Designing a minibinder against an acyl-CoA thioesterase

The binder covers a broad surface of this acyl-CoA thioesterase: an exposed strand, the sheet and loops beside it, part of a helix, and the extended N-terminal segment.

Target sequence: MTPRQLELPRTRIPDLPLVDFTVQVEVQAMHINEAHHLAFTAIPVMLDQVRKAWFARHGMDEQHLDGAGVIVADLQAQYQSEAHLGETLRVDMMVADVGQRSCQLLYRVAESASGRMVARARTALVFFDYRNKQAVPVPACVLGLLGSTPE

Starting binder, 78 residues: GITLNIYDDGDEIVLEVIIDDPDFITVFIFSGEFDEETGEVTFLYVENDNDIYEIILTIEKDDDGDYVLLAAEAYSLN

Structure prediction before any mutation:
Amino acid sequence: MTPRQLELPRTRIPDLPLVDFTVQVEVQAMHINEAHHLAFTAIPVMLDQVRKAWFARHGMDEQHLDGAGVIVADLQAQYQSEAHLGETLRVDMMVADVGQRSCQLLYRVAESASGRMVARARTALVFFDYRNKQAVPVPACVLGLLGSTPE
Amino acid sequence: GITLNIYDDGDEIVLEVIIDDPDFITVFIFSGEFDEETGEVTFLYVENDNDIYEIILTIEKDDDGDYVLLAAEAYSLN
Repeated sequence: MTPRQLELPRTRIPDLPLVDFTVQVEVQAMHINEAHHLAFTAIPVMLDQVRKAWFARHGMDEQHLDGAGVIVADLQAQYQSEAHLGETLRVDMMVADVGQRSCQLLYRVAESASGRMVARARTALVFFDYRNKQAVPVPACVLGLLGSTPE
Repeated sequence: GITLNIYDDGDEIVLEVIIDDPDFITVFIFSGEFDEETGEVTFLYVENDNDIYEIILTIEKDDDGDYVLLAAEAYSLN
């Protein structure tokens, strides 16, 4: 059996054509590394926070979606500038590329007062049935949230 | 430049792929549970058109305690 190789994309994460959800997050000491700059790990933490808030705004818990839950598969972040303690970041999110058992989330992170681009990001979500340990179709409750026309 | 960092965060094995391009730094982050009997960790990756892949790394600790990559294979879940 010949192993397959995946090539990770090196192209720029696209700007968001639409914004489905926005949160403002203050840069705090826990987000700052020893060099007094935003740590690489701070962006994933902020994105996790934004995604959970988006589900919660609609009365949903991402781990209890009609018997399924969300697994965050891959995360891609592209950093363009630094953020500093005390700055407020605007994190915009949209849902993209809805598949059978997954979807993509796109994010834009910018300094709120100036609009300075800090980072762009993408996460892939896989919907998972933990009881049966398998990926499942996107739950109907999530499809309704995504603005799919349920005609 | 491309840098690979593989480490145990206390719960899972994390793979960071850092791509240092002139205009921006790109970081891919994967995490998954380590199987000590096989030396394997499995990550999920969703490609274009939402195809789901399992990426299976075979890793081991070197004499300094750092993880080194022995093999990487990808399989579609479709």

The binder's third strand pairs with the target between Leu75 and Tyr79, while its other strands reach the N-terminal segment and the area around Val126. All structures and binding outcomes here are computed predictions, not measurements. Each trial makes two substitutions in the reference, the best binder so far.

Trial 1. I52D replaces an isoleucine resting on the target's Arg101, Ser102 and Val126, and A74S an alanine beside its Leu6. Against the reference, this variant loses heavily on predicted affinity. Ser74 adds backbone hydrogen bonds with target Arg4, but Asp52 finds no steady partner. A charge probably suits the greasy Val126 surface poorly.

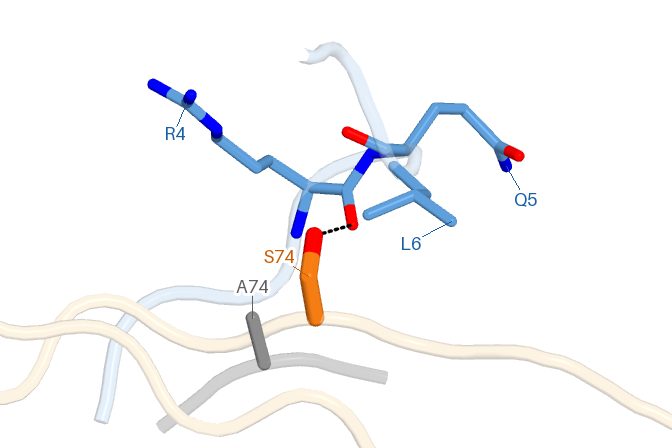
A74S near Arg4 and Leu6, with the old side chain gray, the new one orange and target residues blue. In every panel, a dashed line is a polar contact in that particular model; the text counts only contacts that most of the models share.

Trial 2. F24Y alters a ring lying against the target's Arg12 and Gln78, and Y75F one touching its Met1. Swapping them in leaves an about equally good binder, as modelled. Tyr24 hydrogen-bonds to the target backbone at Arg10 and Arg12, and Phe75 extends to Thr2 and Pro3. New surface hydrogen bonds may merely replace bonds to water.

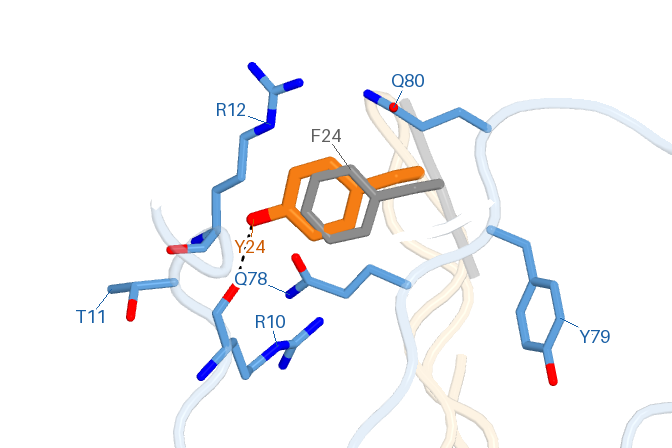
F24Y with the target's Arg10, Arg12 and Gln78.

Trial 3. L44A shortens a leucine covering the target's Ala73 and Val126. N50A removes an amide that meets its Asp97, Gly99 and Ser102. The pair appears strongly unfavorable to predicted binding. Ala44 gains a backbone bond to target Asp74 but cannot reach Val126, and Ala50 has no lasting contact. Either loss could be responsible.

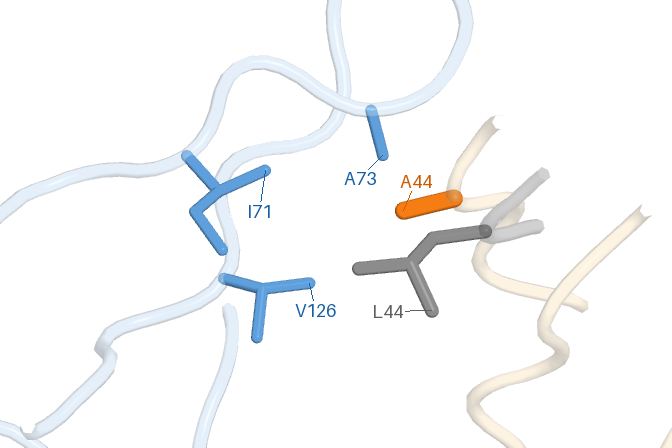
L44A with the target's Ile71, Ala73 and Val126.

Trial 4. V46F enlarges a valine touching the target's Ser102 and Ala124, while I52N changes the isoleucine over its Val126. Introducing them lowers predicted binding. Phe46 spreads onto target Ala73 and Val126, but the binder's Leu44 loses both, and Asn52 disengages. The ring may displace a useful neighbor, and position 52 again turns polar.

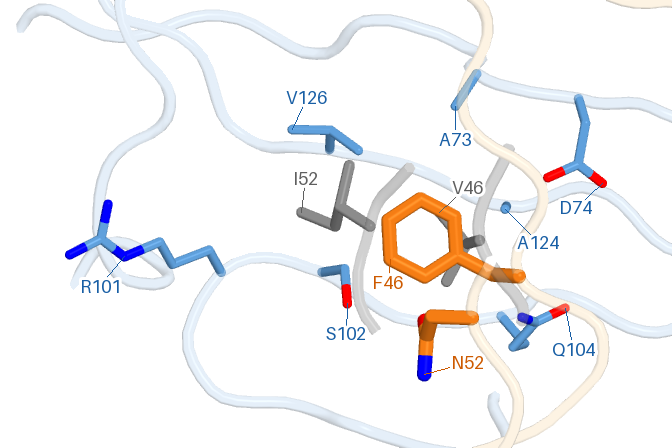
V46F and I52N with the target's Ala73, Ser102, Ala124 and Val126.

Trial 5. I19W changes a residue against the target's Arg10, and F28N a ring spanning its Leu8, Pro9 and Gln76. The prediction places this variant roughly level with the reference. Trp19 stays on Arg10, while Asn28 trades Pro9 for a hydrogen bond to Gln76. This partly polar site seems to accept an amide.

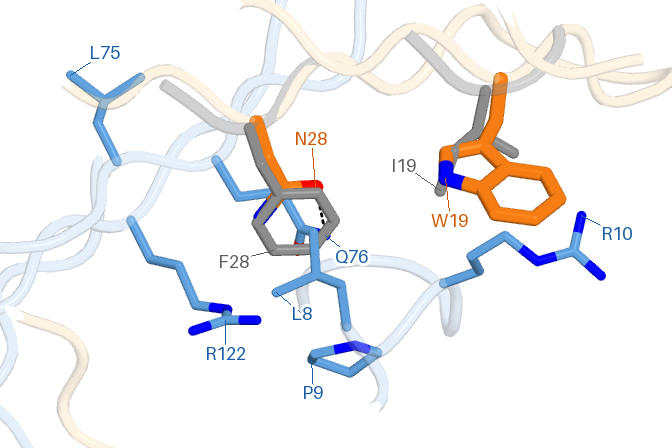
F28N and I19W with the target's Leu8, Pro9, Arg10 and Gln76.

Trial 6. T26Y replaces a threonine that touches the target's Gln76 and hydrogen-bonds to its Gln78. N78Y replaces the binder's last residue, bonded to target Arg101. These substitutions compromise predicted affinity. Tyr26 reaches Arg10 and Tyr78 reaches Ala135, but both original hydrogen bonds disappear. The smaller polar residues may fit their partners better.

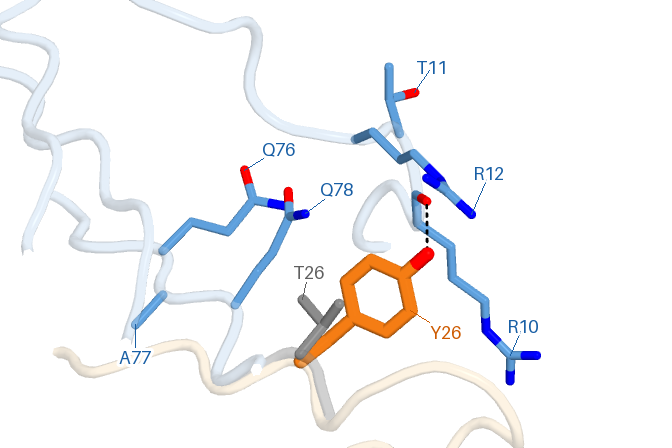
T26Y with the target's Arg10, Gln76 and Gln78.

Trial 7. E73K reverses a charge beside the target's Pro3, and A74L enlarges the alanine at its Leu6. The variant essentially ties with the reference on computed affinity. Lys73 keeps Pro3 and Leu74 adds Arg4, although the binder's Tyr53 leaves Leu6. This edge appears tolerant of charge and bulk.

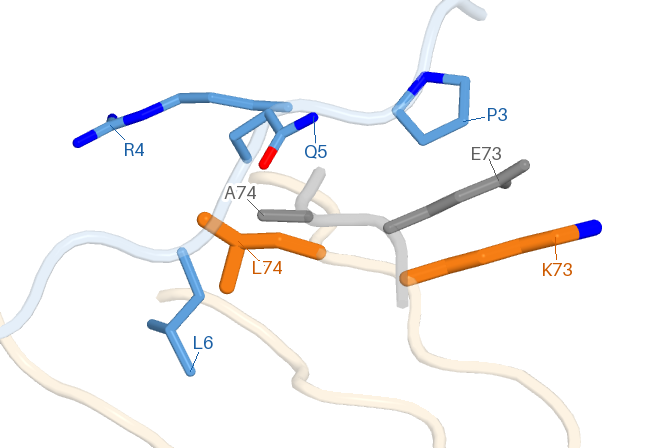
A74L and E73K with the target's Pro3, Arg4 and Leu6.

Trial 8. F30Y adds a hydroxyl to the ring against the target's Asp74, and N50A again strips the amide near its Asp97. Swapping them in gives a weaker predicted binder. Tyr30 adds target Leu8, but Ala50 is idle and the binder's Tyr45 slips off Leu6 and Leu8. Two setbacks with N50A suggest that position 50 needs more than a methyl group.

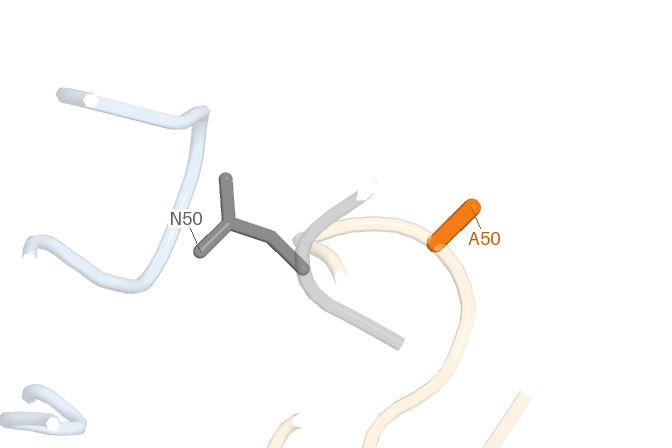
N50A, with the old binder laid onto the new pose and no target residue close enough to draw.

Trial 9. F28Y modifies the ring over the target's Leu8, Pro9 and Gln76, and Y53V shrinks a residue on its Leu6. The combination appears favorable to predicted binding and becomes the reference. Tyr28 keeps its contacts and hydrogen-bonds to Gln76 and the Pro9 backbone. Val53 meets target Arg4, and the binder's Ser76 pairs with Thr2. The N-terminal segment may sit better, though neither substitution is tested alone.

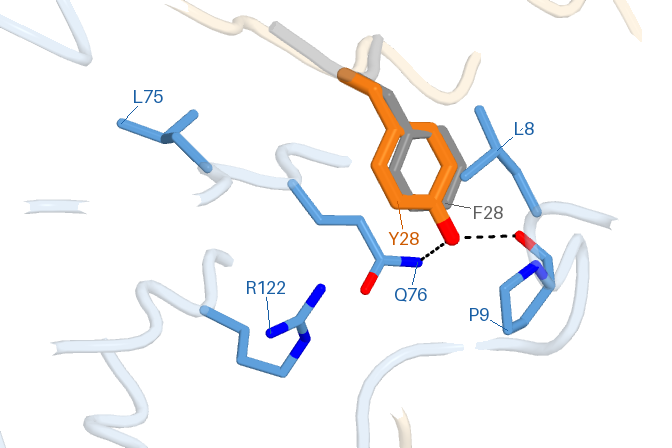
F28Y with the target's Leu8, Pro9 and Gln76.

Trial 10. V17T changes a valine on the target's Leu8, and I29Q an isoleucine against its Pro44 and Leu75. Introducing them leaves predicted binding largely intact. Thr17 only grazes Leu8, and Gln29 retains just the backbone bond to Leu75. Strand pairing, plus a new contact from binder Ile25 to target Phe40, may cushion the loss.

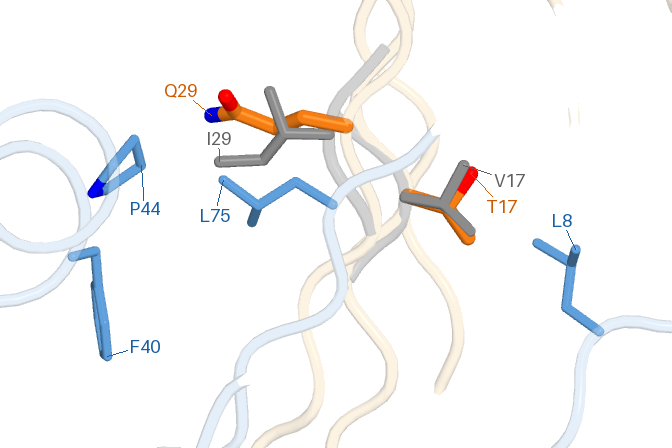
I29Q and V17T with the target's Leu8, Phe40, Pro44 and Leu75.

Trial 11. I18F enlarges a residue now touching the target's Phe40, and Y28F removes the hydroxyl bonded to its Pro9 and Gln76. Modelling puts the variant about level with the reference. Phe18 stays on Phe40, and Phe28 keeps its packing without the hydrogen bonds. Unless Phe18 compensates, trial 9 probably owes more to Y53V than to that hydroxyl.

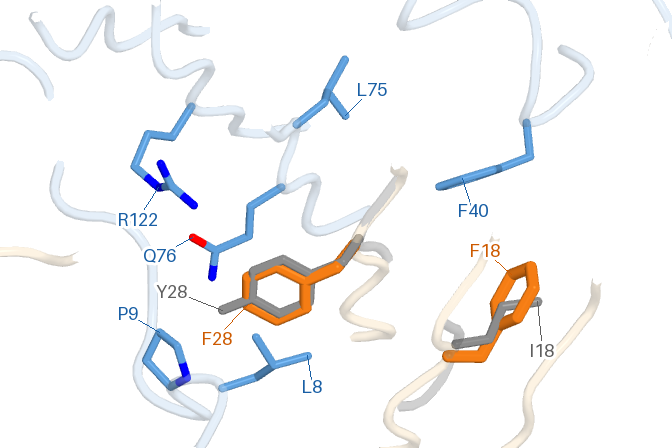
Y28F and I18F with the target's Pro9, Phe40 and Gln76.

Trial 12. I25G removes the side chain of a residue backbone-paired with the target's Tyr79. E47A replaces a glutamate that forms a salt bridge with its Arg4. The substitutions compromise modelled affinity. Gly25 stays paired and binder Asp49 takes over the bridge, but the binder's Val27 loses Tyr79 and its Tyr28 loses Pro9. Flexible glycine may loosen the strand.

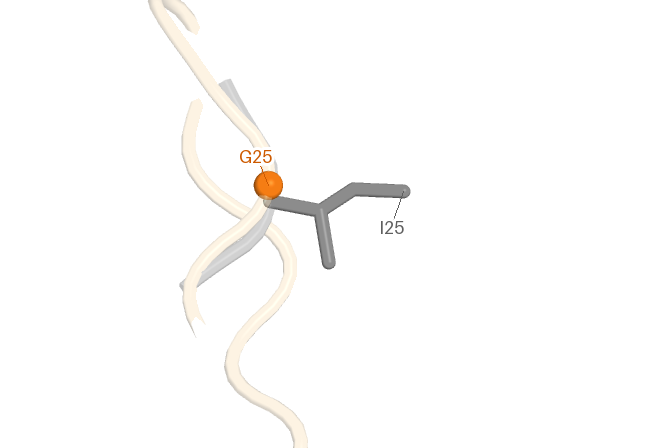
I25G, with no target residue close enough to draw.

Trial 13. F30H changes the ring against the target's Asp74, and Y75F the one now along its Met1, Thr2 and Pro3. This variant loses heavily on predicted affinity. Both rings keep their partners, though binder backbone bonds to target Asp74 and Arg101 vanish elsewhere. The contacts explain little, but Y75F was tolerated in trial 2, which casts suspicion on the more polar histidine.

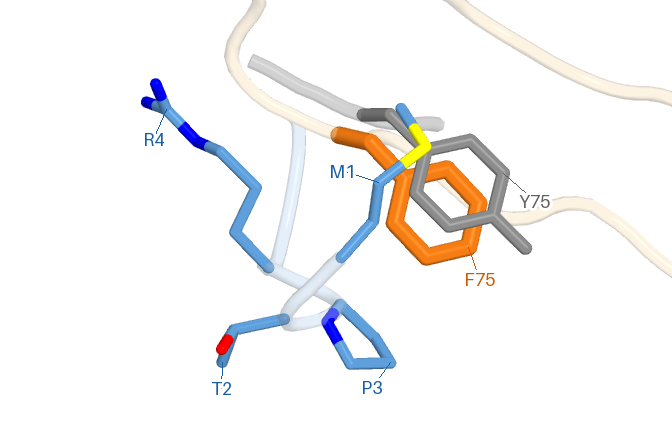
Y75F with the target's Met1, Thr2 and Pro3.

Trial 14. Y7I replaces a tyrosine just brushing the target's Thr41, and F30W enlarges the ring at its Asp74. Swapping them in is expected to leave a similarly good binder. Ile7 has no steady contact, while Trp30 keeps Asp74 and adds Leu8. Position 7 looks peripheral, and position 30 seems to accept a larger hydrophobic ring.

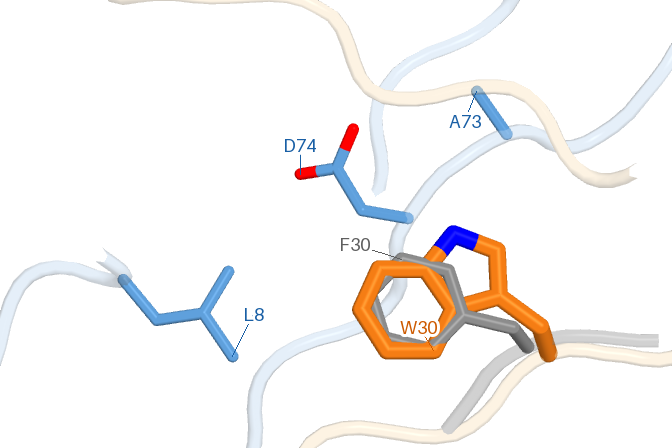
F30W with the target's Leu8, Ala73 and Asp74.

Trial 15. I52L reshapes the side chain on the target's Arg101 and Val126, and V53D puts a charge where valine meets its Arg4. The pair appears very unfavorable to predicted binding. Leu52 keeps only Val126. Asp53 forms a salt bridge with Arg4, but binder Ser76 unpairs from target Thr2. Isoleucine's shape may matter, or aspartate, a poor strand former, may unsettle the sheet.

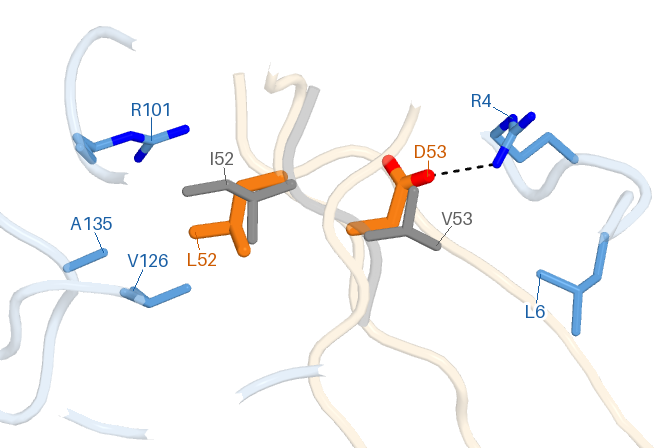
I52L and V53D with the target's Arg4, Arg101 and Val126.

Trial 16. I29F enlarges the residue against the target's Pro44 and Leu75, and N50H replaces the amide at its Asp97 and Gly99. Introducing them raises predicted binding, and both are kept. Phe29 adds target Phe40. His50 holds the Asp97 hydrogen bond, touches Val98 and bonds to the Gly99 backbone. Both probably fill their sites more fully, so credit cannot be divided.

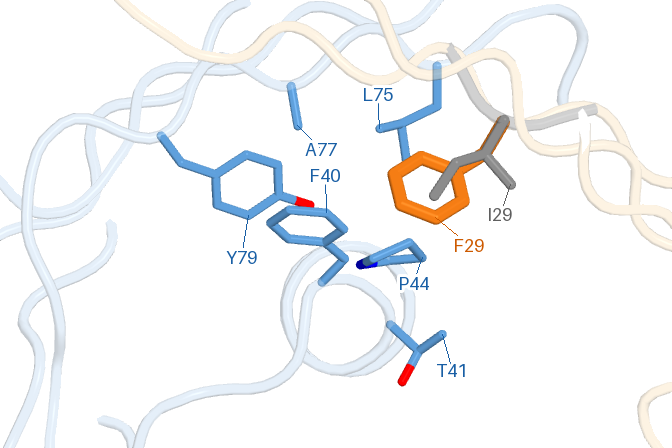
I29F with the target's Phe40, Pro44 and Leu75.

The best design carries F28Y, I29F, N50H and Y53V. It is predicted to bind far better than the start, with a confidently modelled interface.

Final sequence: GITLNIYDDGDEIVLEVIIDDPDFITVYFFSGEFDEETGEVTFLYVENDHDIVEIILTIEKDDDGDYVLLAAEAYSLN

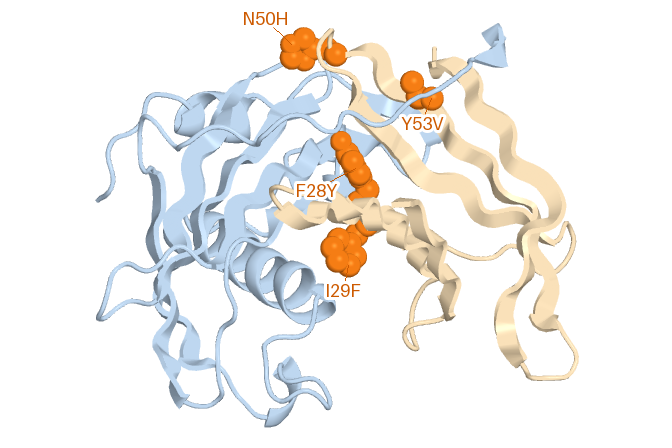
The final complex, with the target pale blue, the binder pale orange and the changed side chains as orange spheres.

What does this target want? The predictions favor a strand whose positions 25, 27 and 29 pair with the target's Tyr79, Ala77 and Leu75, with hydrophobic side chains toward its Phe40. Phenylalanine suits 29, although glutamine is tolerated. Small, polar Thr26 complements target Gln78, position 28 accepts a ring or an amide, and 30 takes phenylalanine or tryptophan.

Around the target's Ala124 and Val126, the predictions favor the binder's aliphatic Leu44, Val46 and Ile52. Position 50 does best with a side chain that can hydrogen-bond to the Asp97 to Gly99 stretch, and 53 with a compact valine near target Leu6.

Because substitutions come in pairs, the warnings are tentative. The predictions argue against replacing Ile52, and against alanine at 44 or 50, glycine at 25, histidine at 30, aspartate at 53, and large rings at 26, 46 or 78. An added hydrogen bond or salt bridge is no guarantee of better predicted binding.